# Reading the interface of an ATPase minibinder

Target, an ATPase sequence from Bacillus sp. FJAT-27225: MPESAPEFTITRTLNARRELVWRAWTEEKELADWLPSTPMESISFDVREGGRYRYTMVNNETGEEYPTGGVFLDVVPFERLVFTWGYPDAPIEDSPVVTLTLTALGDRTEMIFNLRGFAGHPGDRYVYDGWSDALDKIVKKYT

Starting binder, 70 residues: MSEQRKKFEELQEELKKLIQKVDGDPFINLSFVRFLLEIEARHSKDQSEVIEKLEKIIERLKEYLERKKQ

The two are predicted to dock like this:
């Protein structure tokens, strides 16, 4: 039996309805606004169960490219998005899994970001801080 | 642990310390890149490519920090 996997959760409240927050995660033009150093033309998201996504982060100083991607494991519009994260074509079985949950708070949204597969904490300059910074860019779009 | 794994971890720790000296992400989200490179390293038998990527990032960040002292 597998032992409990390391995981962490980041929660944010956004001044936007779930439909707008959903677009930030699923529409390529919206993704381009917050994905780190990612040219819009590199973004390809097939947002459906079993669909694949990819984007390429580019180091502004060196031009070095970091292809990134995964597979959508569950897609419940406006409510839940589950996907692996890593490099394109990484094995699903050993990839971290993100579960994004959106809950309506009137005209606002509670966004719960859970990552399973890695331990994370504020200040780690790693998995937690990387995602926290990215999520903050989404939040700022609606403040 | 393998020699490559030890080197990879040493570079990751060095990069973590350098990141703490900068304000923001001057080139790219370095925390994301560290995470992505860990995933690549875990799925590779040969970590020489990820090690080279880390060395290059570290070299450029050190140059950036030296310029900021001026």
């Amino acid at each position: 039996m597998p032992e409990s996997a390391p995981e962490f959760t980041i929660t944010r409240t956004l001044n936007a309805r779930r439909e707008l927050v959903w677009r930030a995660w699923t529409e390529e033009k919206e993704l381009a606004d917050w994905l780190p150093s990612t040219p819009m033309e590199s973004i390809s998201f097939d947002v459906r169960e079993g669909g694949r996504y990819r984007y390429t982060m580019v180091n502004n100083e060196t031009g070095e490219e970091y292809p990134t991607g995964g597979v959508f494991l569950d897609v419940v519009p406006f409510e839940r998005l589950v996907f692996t994260w890593g490099y394109p074509d990484a094995p699903i079985e050993d990839s971290p899994v993100v579960t994004l949950t959106l809950t309506a708070l009137g005209d606002r949204t509670e966004m719960i970001f859970n990552l399973r597969g890695f331990a994370g904490h504020p200040g780690d300059r790693y998995v937690y801080d990387g995602w926290s910074d990215a999520l903050d860019k989404i939040v700022k779009k609606y403040t | 642990m393998s020699e490559q794994r030890k080197k990879f971890e040493e570079l990751q720790e060095e990069l973590k310390k350098l990141i703490q000296k900068v304000d923001g992400d001057p080139f790219i989200n370095l925390s994301f890149v560290r995470f992505l490179l860990e995933i690549e390293a875990r799925h590779s038998k040969d970590q020489s490519e990820v090690i080279e990527k880390l060395e290059k990032i570290i070299e450029r960040l050190k140059e950036y920090l030296e310029r900021k002292k001026q």

The target site combines strands (Met57, Tyr66), loops (Trp85, Tyr87, Phe118, Arg125) and a helix (Val127 to Lys137). All structures and outcomes here are computed, and none has been checked by experiment.

Each mutant is built on and compared with the current lead, initially the starting binder, and is kept only where stated. Changed residues belong to the binder, and their contact partners to the target.

## Phe32Glu + His43Asn

Problem: Phe32 packs against Pro36, Met57, Trp85 and Trp131, and His43 against Tyr87, Pro91 and Asp94. How do glutamate and asparagine fare?

Solution: Predicted affinity falls sharply, and no reliable pose emerges. Burying a charge among hydrophobic residues is a plausible cause, though His43Asn may contribute.

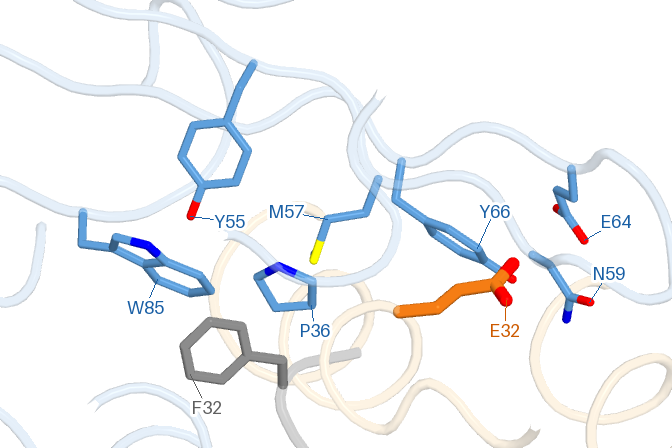
Phe32Glu overlaid on the earlier pose near Pro36, Met57 and Trp85, with the old side chain gray, the new one orange and target residues blue. In every panel, a dashed line is a polar contact in that particular model; some don't hold up in repeat predictions, and the text doesn't count them.

## Glu38Asp + Ile57Leu

Problem: Glu38 lies against Phe118 and Tyr126, while Ile57 grazes Asn59 and Tyr66. What do these conservative changes do?

Solution: The pair is predicted to be harmless. Asp38 loses Phe118 but hydrogen-bonds to Tyr126, perhaps an even trade. Leu57 stays peripheral.

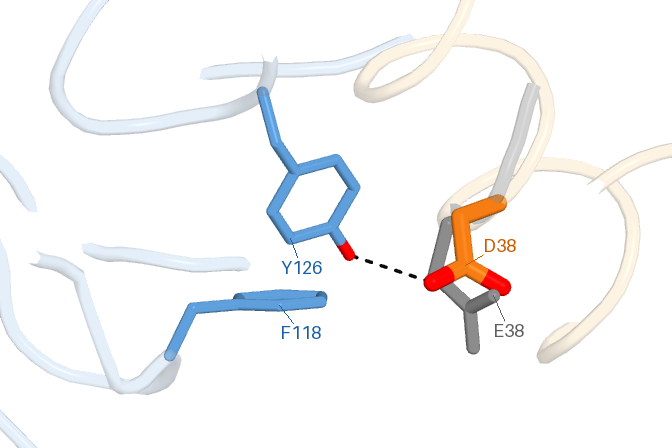
Glu38Asp beside Phe118 and Tyr126.

## Arg42Phe

Problem: Arg42 rests on Phe118. What happens with an aromatic ring here?

Solution: Computed binding goes down. Phe42 meets Asp94 instead, probably a poor partner for a nonpolar ring, and binder Phe27 loses its backbone hydrogen bonds to Asn60.

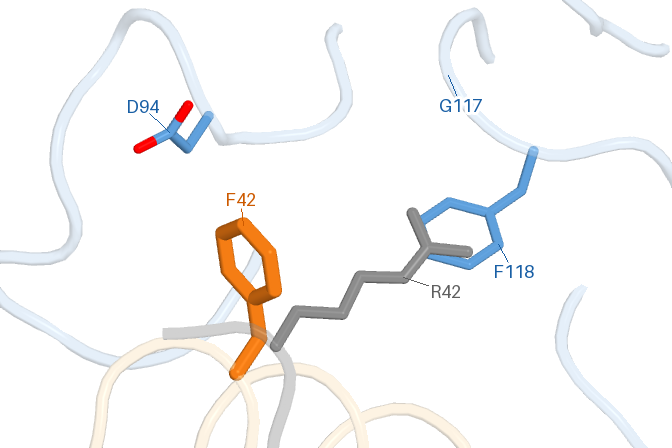
Arg42Phe with Asp94, Gly117 and Phe118.

## Ile28Met + Ile57Leu

Problem: Ile28 contacts Met57, Val58, Asn59 and Tyr66, and Ile57 skims the last two. How does this pairing compare?

Solution: Predicted affinity is higher, and this mutant becomes the current lead. Both residues keep their partners, while binder Phe27 gains a backbone hydrogen bond to Ser37. Flexible methionine may ease the fit, but neither change is isolated.

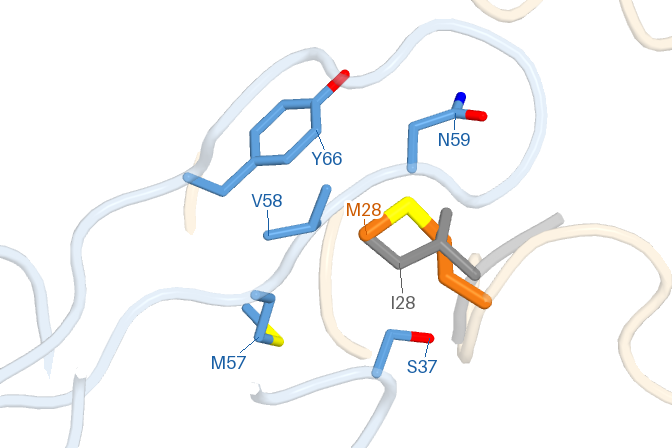
Ile28Met among Met57, Val58, Asn59 and Tyr66.

## Phe27Leu + Lys53Glu

Problem: Phe27 packs on Asn59 and Glu61, its backbone bonding to Ser37 and Asn60. Lys53 touches Tyr66. What follows from a smaller side chain and a reversed charge?

Solution: The mutant is less likely to bind, by the model. Leu27 retains only Glu61, and Glu53 sits near Glu64. Lost contact and charge repulsion could both matter.

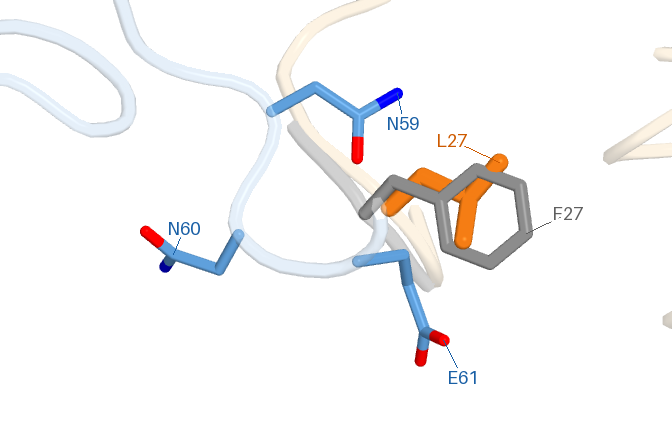
Phe27Leu near Asn59, Asn60 and Glu61.

## Met28Ile + Ile39Met

Problem: Met28 lies along Met57 to Asn59 and Tyr66. Ile39 touches Trp85, Gly86, Tyr87, Pro96 and Phe118. What if they swap identities?

Solution: Predicted affinity rises, making this the current lead. Ile28 keeps the same partners. Met39 gives up Trp85 and Gly86, while binder Phe35 gains Gly86 and binder Asn29 hydrogen-bonds to the target at Ser37. An unbranched residue 39 may let its neighbors settle, though the changes are not separated.

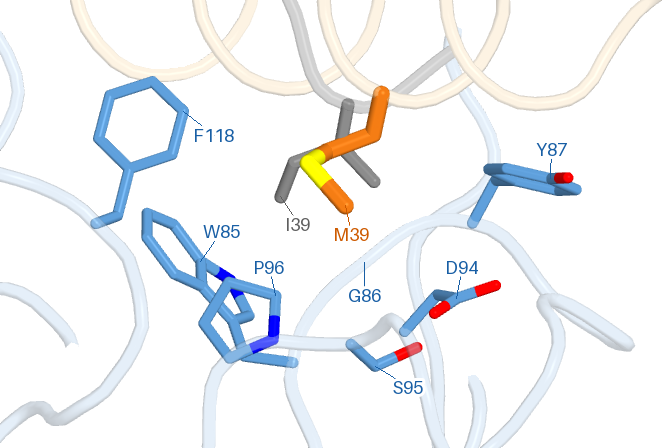
Ile39Met with Trp85, Tyr87, Pro96 and Phe118.

## His43Tyr

Problem: His43 hydrogen-bonds to Tyr87 and packs against Pro91 and Asp94. How does a larger ring do?

Solution: The change is predicted to be harmful. Tyr43 reaches Ala90 and bonds to Asp94, but the Tyr87 hydrogen bond disappears, as do bonds from binder Phe27 and Asn29. The extra bulk may displace the helix.

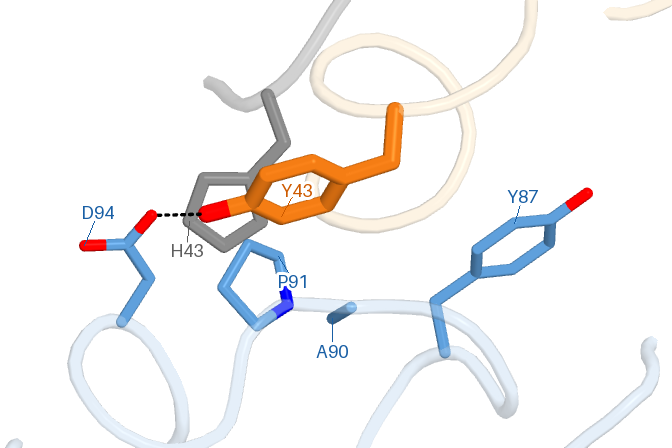
His43Tyr among Tyr87, Ala90, Pro91 and Asp94.

## Phe35Leu + Lys56Leu

Problem: Phe35 nestles among Trp85, Gly86, Pro96, Phe118 and Val127, while Lys56 hardly reaches Glu64. What does leucine do at both?

Solution: Predicted affinity is lower. Leu35 gains Tyr126 but loses Gly86 and Pro96, and Leu56 remains marginal. An underfilled pocket at position 35 is the likelier explanation.

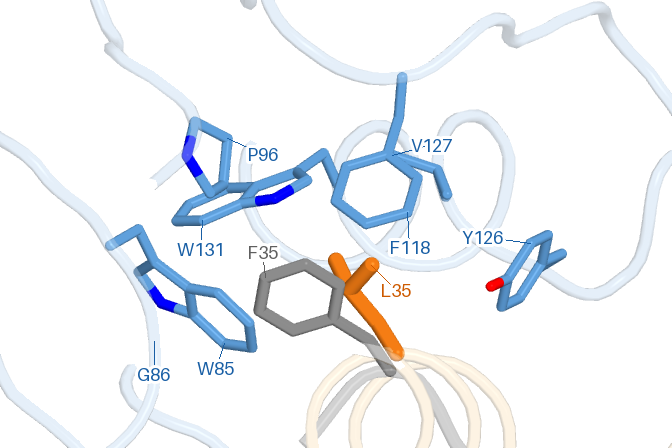
Phe35Leu with Trp85, Pro96, Phe118 and Tyr126.

## Arg34Val + Met39Phe

Problem: Arg34 leans on Tyr126, and Met39 on Tyr87, Pro96 and Phe118. How do valine and phenylalanine compare?

Solution: Computed binding drops steeply. Val34 keeps Tyr126 and Phe39 adds Gly86, Ala90, Asp94 and Ser95, yet binder Phe27 and Ile28 lose contacts. The rigid ring may pry the helix away, although losing arginine could also hurt.

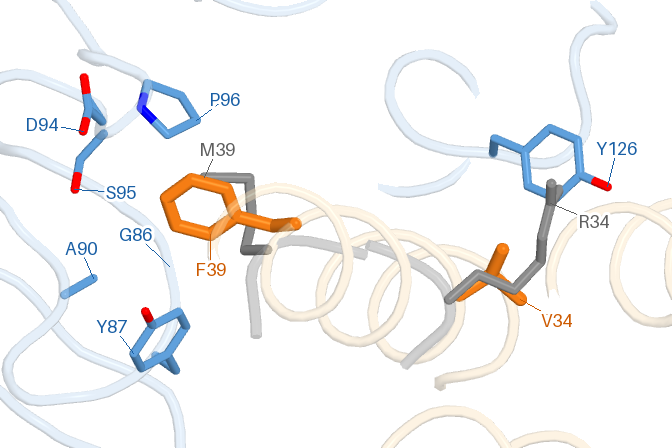
Met39Phe and Arg34Val with Tyr87, Asp94, Pro96 and Tyr126.

## Phe27His + Val33Asp

Problem: Phe27 touches Asn59 and Glu61, with a backbone bond to Asn60. Val33 packs on Tyr66. What do more polar residues do?

Solution: By the model, binding is far less likely, and the binder has no dependable placement. Aspartate is costly to shield from water and tends to weaken helices, but histidine may share responsibility.

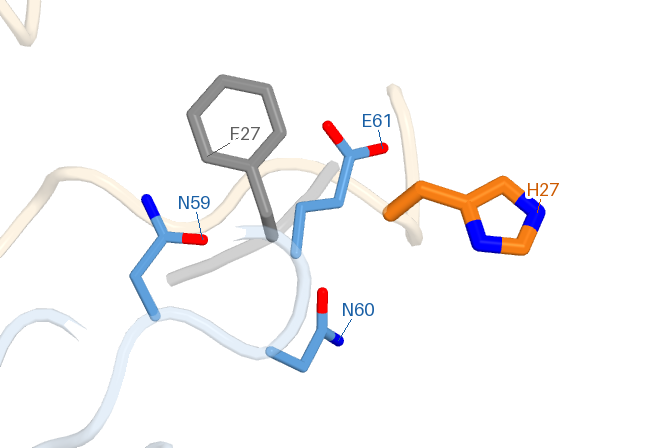
Phe27His overlaid on the earlier pose beside Asn59, Asn60 and Glu61.

## Asn29Phe

Problem: Asn29 touches Pro36 and makes a backbone hydrogen bond with Ser37. What is the effect of phenylalanine?

Solution: The change is predicted to be helpful, and the mutant becomes the current lead. Phe29 covers Ser37, Met57, Val58, Asn59 and Tyr66, probably burying more nonpolar surface. This end of the interface rearranges: binder Ile28 leaves Met57, binder Phe27 turns to Arg125, and binder Asp23 and Asp25 form salt bridges with Arg125 and Lys137, respectively.

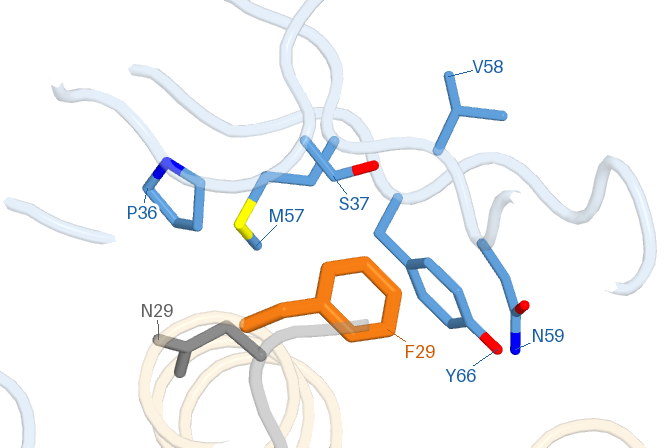
Asn29Phe with Pro36, Ser37, Met57 and Tyr66.

## Asp23Glu + Tyr64Lys

Problem: Asp23 pairs with Arg125, while Tyr64 brushes Glu61. What do a longer acid and a new positive charge do?

Solution: Predicted affinity is about level. Glu23 preserves its salt bridge and Lys64 forms one with Glu61, where competition from water may limit the benefit.

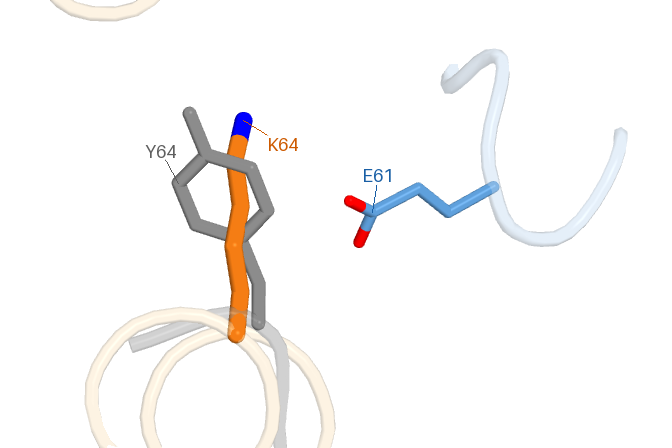
Tyr64Lys beside Glu61.

## Phe32Ile + Phe35Leu

Problem: Phe32 contacts Pro36, Met57, Trp85, Gly130 and Trp131, and Phe35 adjoins Trp85, Pro96 and Phe118. How do aliphatic replacements fare?

Solution: Predicted affinity falls a long way. The pose shifts, leaving Leu35 on Tyr66 and Ile32 just grazing it. Hydrophobicity alone seems insufficient without the rings' size and shape.

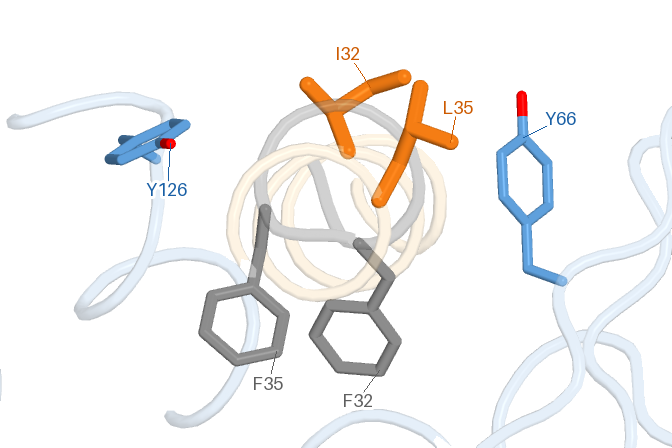
Phe32Ile and Phe35Leu near Tyr66 and Tyr126, with the old binder overlaid on the new pose.

## Tyr64Lys

Problem: Tyr64 scarcely contacts Glu61. What does lysine do on its own?

Solution: Computed binding is essentially unchanged. The salt bridge with Glu61 forms again, suggesting that this peripheral charge pair adds little.

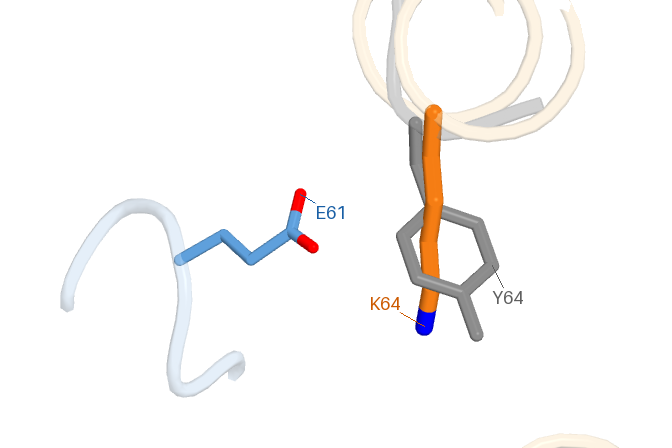
Tyr64Lys with Glu61.

## Asp25Ser + Phe32Ile

Problem: Asp25 pairs with Lys137, and Phe32 spans Pro36, Met57, Trp85, Gly130 and Trp131. What if both shrink?

Solution: The pair is predicted to be harmful. Ser25 loses the salt bridge, and Ile32 no longer reaches Gly130 or Trp131. Either loss could account for the decline.

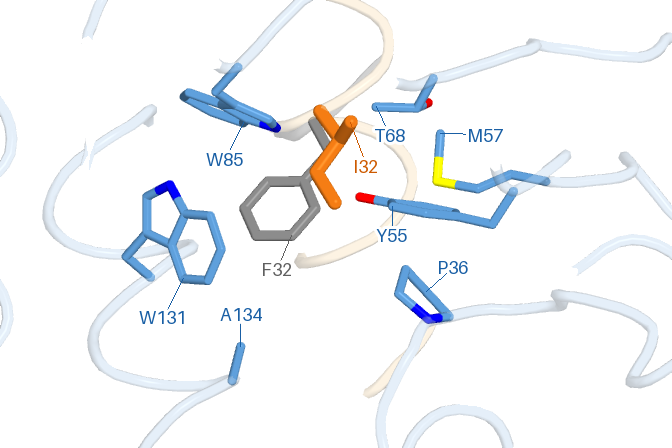
Phe32Ile among Pro36, Met57, Trp85 and Trp131.

## Arg60Lys + Tyr64Arg

Problem: Arg60 rests on Thr62, and Tyr64 only skirts Glu61. How do these basic replacements compare?

Solution: Predicted affinity holds steady. Lys60 keeps Thr62 and Arg64 makes little contact, consistent with a tolerant rim.

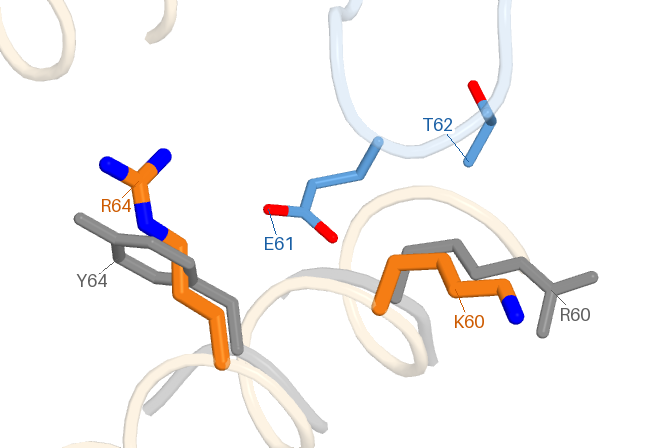
Arg60Lys and Tyr64Arg near Glu61 and Thr62.

## Glu40Gln

Problem: Glu40 packs against Tyr87. Does its charge matter?

Solution: The change is predicted to be harmless. Gln40 keeps the contact, which probably depends more on shape than on charge.

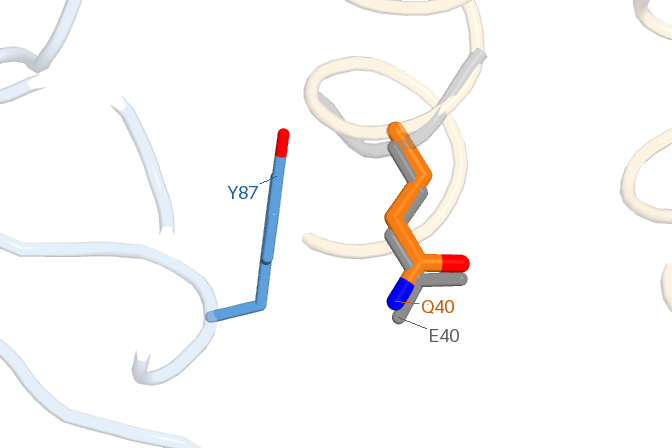
Glu40Gln beside Tyr87.

## The final design

The best design is the Asn29Phe mutant, carrying Asn29Phe + Ile39Met + Ile57Leu relative to the start. Its predicted affinity is far higher, and its interface is modelled with confidence.

Final binder: MSEQRKKFEELQEELKKLIQKVDGDPFIFLSFVRFLLEMEARHSKDQSEVIEKLEKLIERLKEYLERKKQ

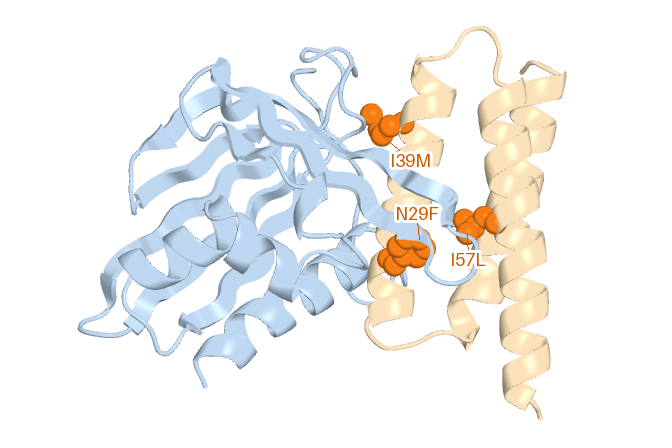
The whole final complex, with the target pale blue, the binder pale orange and side chains that differ from the start as orange spheres.

## What this target wants

The predictions favor a hydrophobic face on the binder's second helix, with phenylalanines at 29 (against target Met57 and Tyr66), 32 (Trp85 and Trp131) and 35 (Pro96 and Phe118). Binder Val33 and Leu36 extend this face over target Tyr66. Flexible methionine appears to suit position 39, although much of the evidence for positions 32, 35 and 39 comes from paired changes.

Around that core, the predictions favor keeping binder Phe27, Arg42 and His43, with acids at 23 and 25 facing target Arg125 and Lys137. Binder positions 38, 40, 60 and 64 tolerate the polar replacements tried, without clear gain.

They argue against acids at binder positions 32, 33 and 53, smaller side chains at 32 and 35, and bulkier aromatics at 39, 42 and 43. A residue that gains contacts can still lower predicted affinity, apparently by loosening the rest of the helix from the target.